The surface this minibinder covers is a patchwork of strands, loops and helices, mixing hydrophobic side chains with charged ones. It belongs to an XRE family transcriptional regulator from Alphaproteobacteria, possibly one domain of the full protein.

Target: MTTQEMSRKHPVSGKDLLRGEREITLTFRGQMMRVMMPGWYAADDLTGDDGLHDPADMKISDRALNSLKAQAAGLLIPAEVKSIRKRLRITQREAGTIIGGGPNAFQKYETGDILVSKAIDTALRLLARDPARLQELRAEDPAARGG

Starting binder: ESEAEKEKRKLIEKARKYKKYLPEDFKGKDVREYFEDKIKEVLELKPSEEDKIQNLKKAIRYLSFFLKK

Modelled complex:
């Protein structure tokens, strides 16, 4: 019964596919990262080059590639964004409101679904060096200044 | 032929092979034309656009999404 859920046929090669993981190499601008990529693989597809993937599988490689892109561009990676935010003792929603990007941005930065902009990256790096500046951003609310 | 050019050539060959098995239309979208556009991006790649290789790799990795019923 459950073995049928564990196998598929590759639509191109006709080979039997089994649920598994392969270590794939992602490269971007001379940098690389190895990722354990879940998917449906033929037994002889040792590199995983011909694997098929469900949508949840694709999030893993997409997020890993985004981290590699951030690293190559000198931008904060998701773990670094989270670390800085936690040291500032603010929520993801607060960070998006105070620092920028909007209330849902930091959830996406920290999962790796999107890259931080250069502006957000710069702001986070400055706040990491001088956390007291966060209070200035809160006190500088344009609505409070009579706009 | 450089390693990057070998990788590009093999990727294009794989994409063209797989394109033959894609439905012509999937949920109102021309999936084969989408793959051809990504192949063209890689063929016309400028050095500053090397990241476009990743777009074709991503499209191939999503192949199972287009082929599942």
């Amino acid at each position: 019964m459950t073995t049928q859920e564990m196998s598929r046929k590759h639509p191109v090669s006709g080979k039997d596919l089994l649920r598994g993981e392969r270590e794939i190499t992602l490269t971007f601008r001379g940098q690389m990262m190895r990722v354990m990529m879940p998917g449906w693989y033929a037994a002889d597809d040792l590199t995983g080059d011909d694997g098929l993937h469900d949508p949840a599988d694709m999030k893993i490689s997409d997020r890993a590639l985004n981290s590699l892109k951030a690293q190559a561009a000198g931008l904060l990676i998701p773990a670094e964004v989270k670390s800085i935010r936690k040291r500032l003792r603010i929520t993801q929603r607060e960070a998006g409101t105070i620092i920028g990007g909007g209330p849902n941005a930091f959830q996406k930065y920290e999962t790796g679904d999107i890259l931080v902009s250069k502006a957000i990256d710069t702001a986070l790096r400055l706040l990491a060096r001088d956390p007291a500046r966060l209070q200035e951003l809160r006190a500088e609310d344009p609505a409070a200044r009579g706009g | 032929e450089s390693e990057a050019e070998k990788e590009k050539r093999k990727l294009i060959e794989k994409a063209r092979k797989y394109k033959k098995y894609l439905p012509e239309d999937f949920k109102g979208k021309d999936v084969r034309e989408y793959f051809e556009d990504k192949i063209k991006e890689v063929l016309e790649l400028k050095p500053s656009e090397e990241d476009k290789i990743q777009n074709l790799k991503k499209a191939i990795r999503y192949l199972s999404f287009f082929l599942k019923k």

All structures and binding effects described here are computed, not measured. Each candidate mutates the reference, the best binder so far, and is compared with it. Residues belong to the binder unless marked as the target's.

## Position 18

What does Tyr18→Glu do in helix 1? It makes the candidate less likely to bind, by the model. Neither it nor the starting binder has a reliably placed pose, so contacts cannot say why.

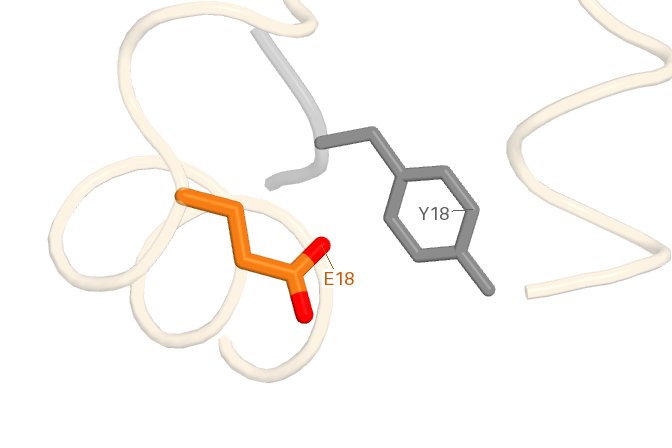
Tyr18→Glu, with the old binder overlaid on the new pose and no target residue near enough to draw; close-ups show old side chains gray, new ones orange and target residues blue. Here and below, any dashes link polar atoms that lie close in one sampled model; the text counts only contacts that most of the models share.

## Position 61

How does Arg61→Tyr fare in helix 3? It is predicted to destabilize the complex. The placement remains too uncertain to offer a reason.

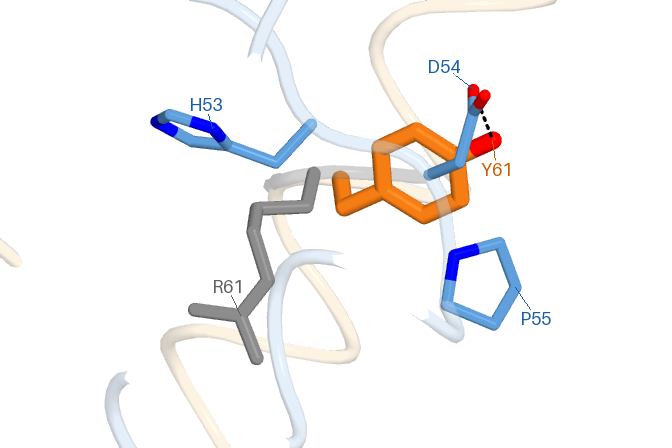
Arg61→Tyr near target His53, Asp54 and Pro55, with the old binder overlaid on the new pose.

## Positions 18, 63 and 64

What about Tyr18→Asn with Leu63→Ser and Ser64→His in helix 3? By the model, binding becomes less likely. Again there are no trustworthy contacts to interpret, and the starting binder remains the reference.

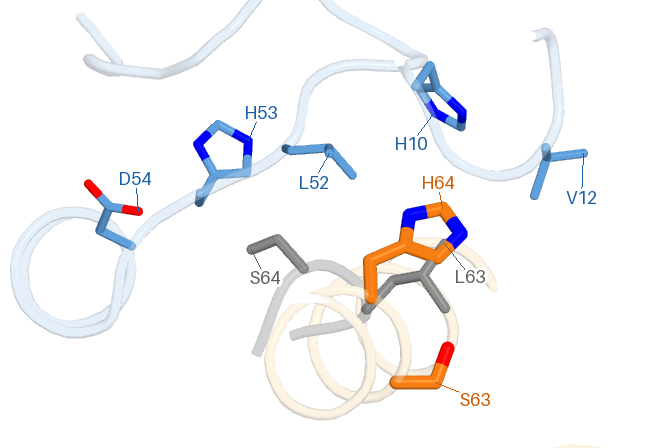
Ser64→His and Leu63→Ser with target His10, Val12, Leu52, His53 and Asp54.

## Positions 58 and 65

What follows from Lys58→His and Phe65→Val, both in helix 3? The pair is predicted to stabilize the complex and becomes the reference. A credible pose emerges: His58 rests against target Met58 and Leu65 and hydrogen-bonds to target Asp62, while Val65 meets target His53 and Pro55. More compact side chains may let the helix settle, though neither mutation can take sole credit.

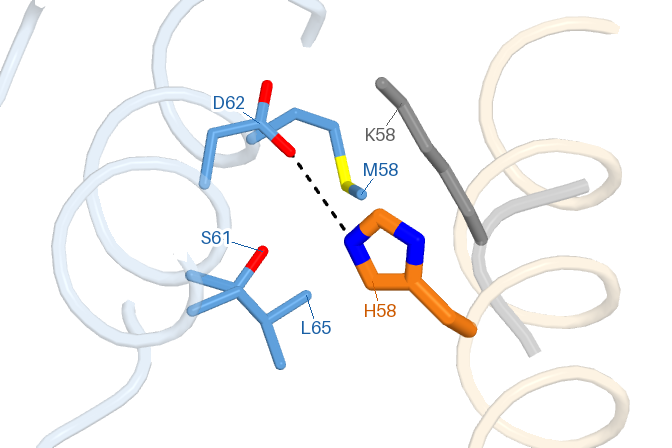
Lys58→His with target Met58, Ser61, Asp62 and Leu65.

## Positions 62, 64 and 69

How do Tyr62→His and Ser64→Thr in helix 3 combine with Lys69→Gln at the tail? This candidate is more likely to bind, by the model, and all three carry forward.

His62, like the tyrosine, touches target Met58 and hydrogen-bonds to target Asp62. Thr64 keeps serine's contact with target Leu52 and its hydrogen bond to the target's His53 backbone. Gln69 removes a positive charge near target Arg8, plausibly easing repulsion. The gain comes even though Arg61 loses its hydrogen bonds to the target and His58 leaves target Met58.

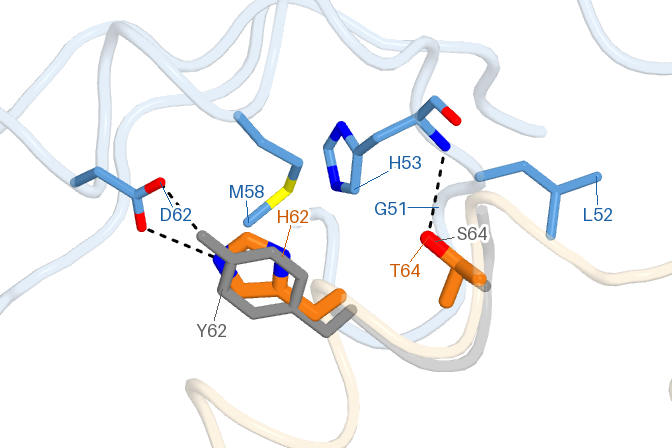
Ser64→Thr and Tyr62→His with target Gly51, Leu52, His53, Met58 and Asp62.

## Positions 58 and 64

What happens on reverting His58→Lys and Thr64→Ser? The complex is predicted to be destabilized, so the reference stays. Ser64 keeps threonine's contacts, but Lys58 only grazes target Asp62 and Leu65, losing histidine's hydrogen bond and packing. Asp51 also loses its bond to the target's Arg29 backbone. Position 58 seems the likelier cause.

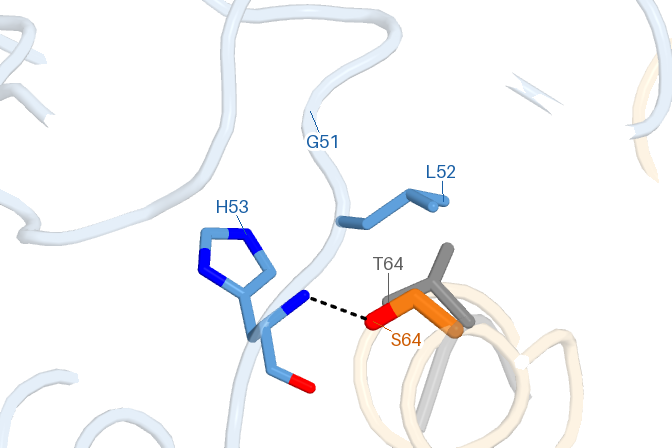
Thr64→Ser with target Gly51, Leu52 and His53.

## Position 17

Does Lys17→Tyr in helix 1 matter? Predicted stability is about the same, and lysine stays. Both side chains lean on target Val12, so the ring apparently adds little.

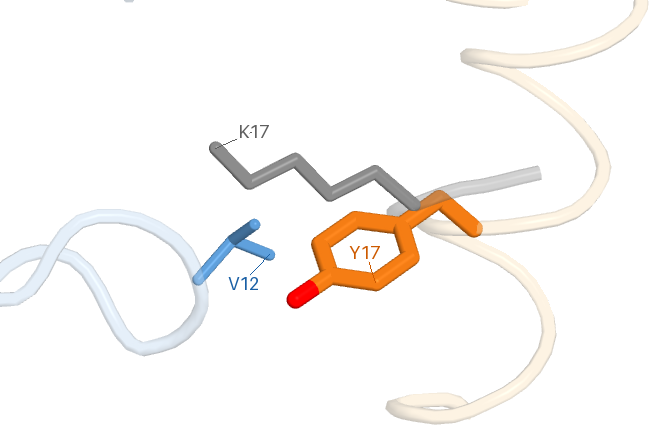
Lys17→Tyr with target Val12.

## Positions 10 and 55

What comes of Lys10→Arg in helix 1 and Asn55→Ala in helix 3? Together they are predicted to stabilize the complex, giving a new reference.

Lys10 has no lasting partner, whereas Arg10 forms a salt bridge with target Asp49, and Lys14 gains one too. Leu67 reaches target Pro11, while Lys17 and Asp51 lose some packing. The charge pairing is a plausible cause, but alanine, though it makes no steady contact, could help by favoring the helix.

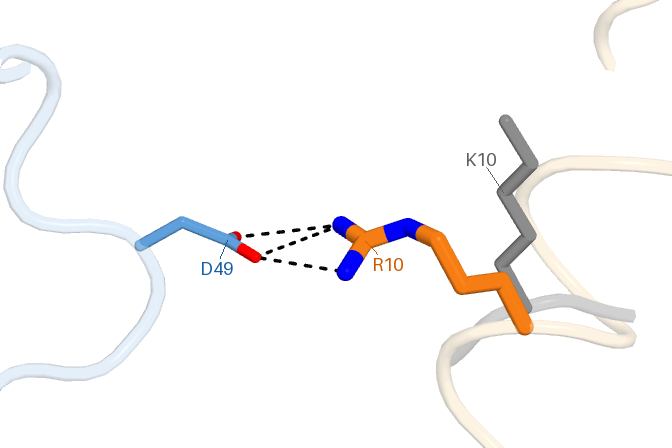
Lys10→Arg with target Asp49.

## Positions 18 and 68

What is the effect of Tyr18→His with Lys68→Asp in the tail? The candidate is far less likely to bind, by the model, and is dropped. In the reference, Tyr18 hydrogen-bonds to target His10 and packs against it and target Val12, while Lys68 sits near the like-charged target Arg8. Although aspartate should suit that arginine, the pose becomes unreliable. Losing tyrosine's reach may be responsible, but the mutations are not separated.

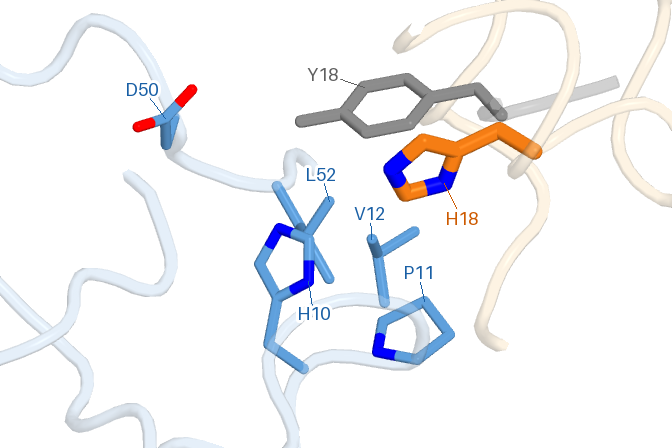
Tyr18→His with target His10, Pro11, Val12, Asp50 and Leu52.

## Positions 14, 41 and 50

How do Lys14→His, Glu41→Gln and Glu50→Leu, one per helix, play out? A large destabilization is predicted, and the reference holds.

His14 still hydrogen-bonds to the target's acidic loop but lacks lysine's salt bridges to target Asp49 and Asp50. Gln41 sheds a repulsion with target Asp62 but also a backbone hydrogen bond to target Lys69. Leu50 loses glutamate's faint touch on target Thr27, and Gln54 and Val65 lose packing. The missing salt bridges are a reasonable suspect.

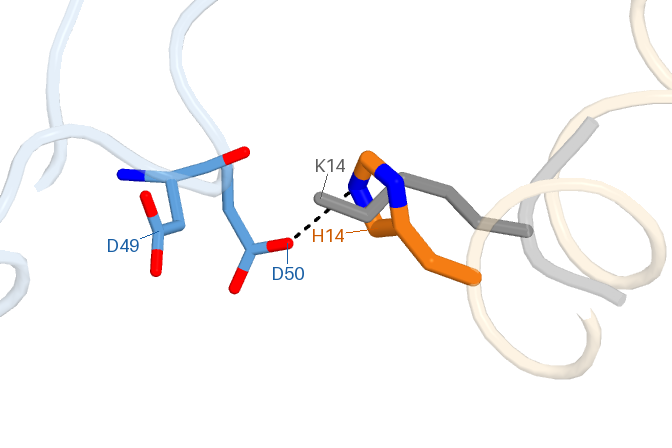
Lys14→His with target Asp49 and Asp50.

## Position 51

What does reversing a charge with Asp51→Lys in helix 3 do? By the model, binding is about as likely as before, and aspartate stays. Its hydrogen bond to the target's Arg29 backbone disappears and packing shifts elsewhere, suggesting that this bond is dispensable.

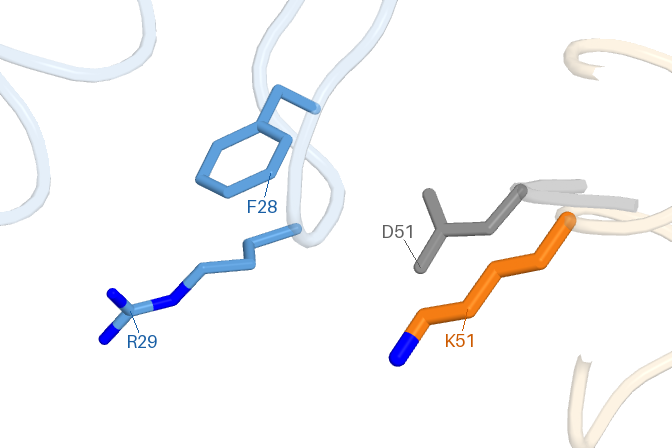
Asp51→Lys with target Phe28 and Arg29.

## Position 50

And Glu50→Leu alone? Predicted stability hardly changes, so it is not kept. Only a marginal contact with target Thr27 is lost at this position. The earlier triple mutant's large drop therefore probably stems from position 14, 41 or both.

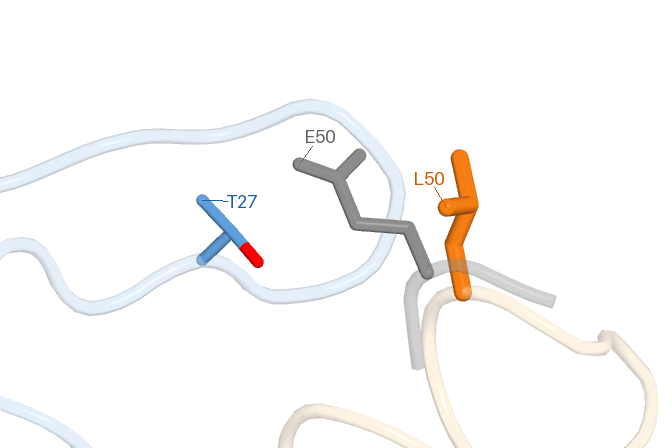
Glu50→Leu with target Thr27.

## Positions 21 and 64

How does the interface take the larger side chains of Tyr21→Trp in helix 1 and Thr64→Met? They are predicted to destabilize the complex and are discarded. Trp21 covers target Pro11 and Val12, as tyrosine does. Met64 touches target Gly51 and Leu52, but the hydrogen bond to the target's His53 backbone is gone. Serine and threonine both make that bond, suggesting that a small hydroxyl side chain fits here.

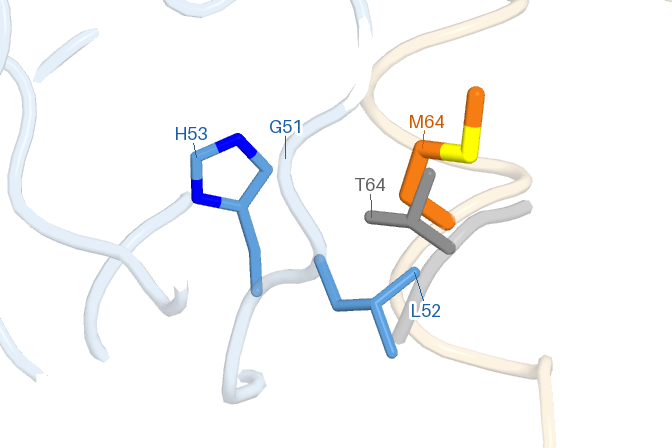
Thr64→Met with target Gly51, Leu52 and His53.

## Positions 42 and 65

What about Val42→Arg in helix 2 with Val65→Ala? The model rates binding less likely, leaving the reference unchanged. Arg42 trades valine's packing on target Phe28 for contact with target Leu65 and a hydrogen bond to the target's Thr27 backbone. Ala65 keeps target Pro55 but no longer reaches target His53 or Met58. Either loss of hydrophobic packing could account for the result.

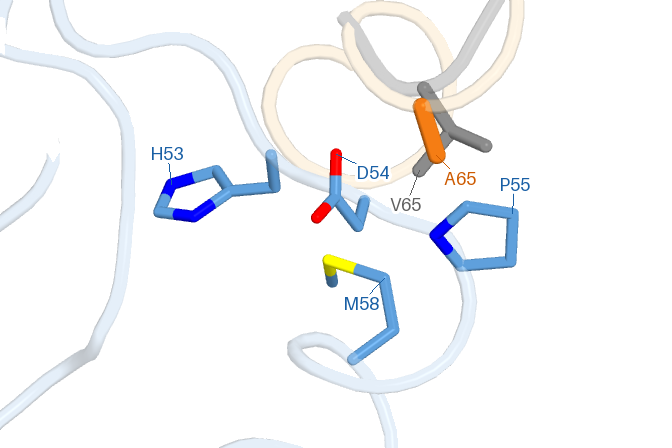
Val65→Ala with target His53, Asp54, Pro55 and Met58.

## Positions 51, 61 and 68

Where do Asp51→Leu, Arg61→Glu and Lys68→Leu lead? The predicted complex is less stable, and none is kept.

Leu51 exchanges a hydrogen bond for packing on target Phe28. Leu68 removes the repulsion with target Arg8 and packs against it and target Trp40, Leu52 and Asp54. Glu61, however, retains arginine's contacts with target His53 and Met58 but loses target Met37, and Val65 slips off target His53. A short, negative side chain at 61, facing a helix that carries target Asp62, may outweigh the added packing.

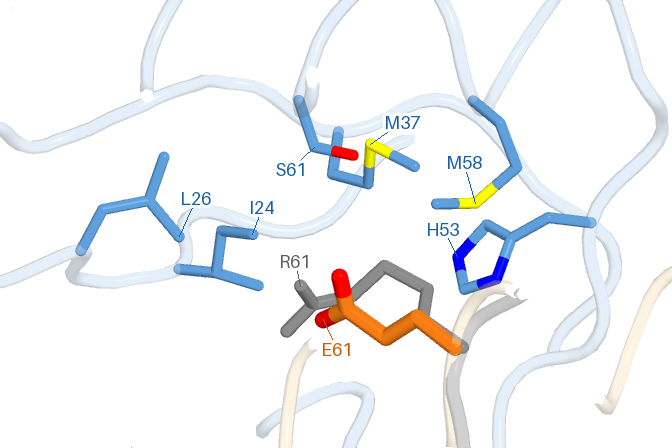
Arg61→Glu with target Ile24, Leu26, Met37, His53, Met58 and Ser61.

## Position 45

What does Leu45→Glu do in the loop after helix 2? It is predicted to stabilize the complex and becomes the reference. Both residues only brush target Arg29, and Leu67 loses contact with target Pro11, so contacts do not explain the gain. Longer-range attraction to the arginine is one possibility.

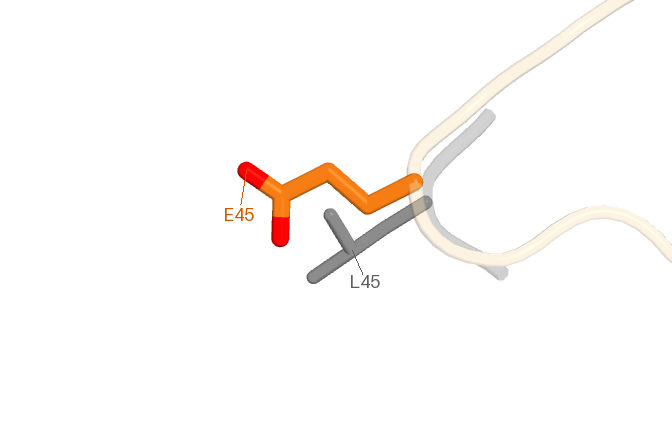
Leu45→Glu, with no target residue near enough to draw.

## What the target asks of a binder

The Leu45→Glu candidate is the best overall: by the model it is far more likely to bind than the start, and its interface is confidently placed.

Its sequence: ESEAEKEKRRLIEKARKYKKYLPEDFKGKDVREYFEDKIKEVLEEKPSEEDKIQALKHAIRHLTVFLKQ

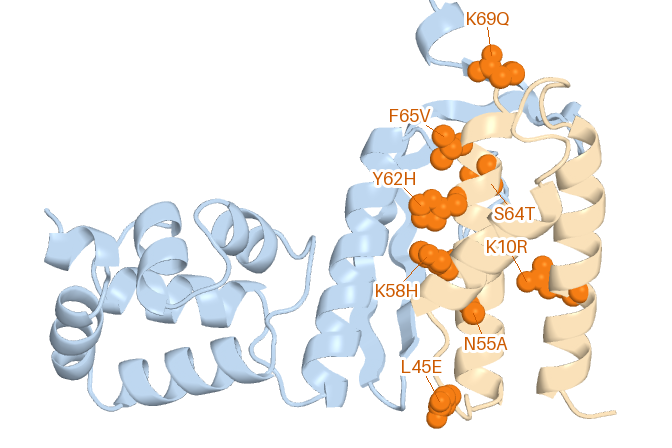
The whole complex, with the target pale blue, the binder pale orange and side chains that differ from the start as orange spheres.

Along helix 1, the predictions favor positive Arg10 and Lys14 facing target Asp49 and Asp50, and tyrosines at 18 and 21 covering target His10 to Val12. They favor hydrophobic Val42 against target Phe28, and an acidic loop near target Arg29, with which Glu44 forms a salt bridge.

Along helix 3, they favor histidines at 58 and 62 beside the target's Met58, Asp62 and Leu65, and long Arg61 and compact Val65 against target His53 and Met58. Position 64 suits a small hydroxyl side chain that can bond to the target's His53 backbone. Positions 17, 50 and 51 tolerate the substitutions tried.

The predictions argue against replacing Tyr18 or Arg61, removing the charge at 14, enlarging 64 or shrinking 65 to alanine, although most of these warnings come from mutations made in combination.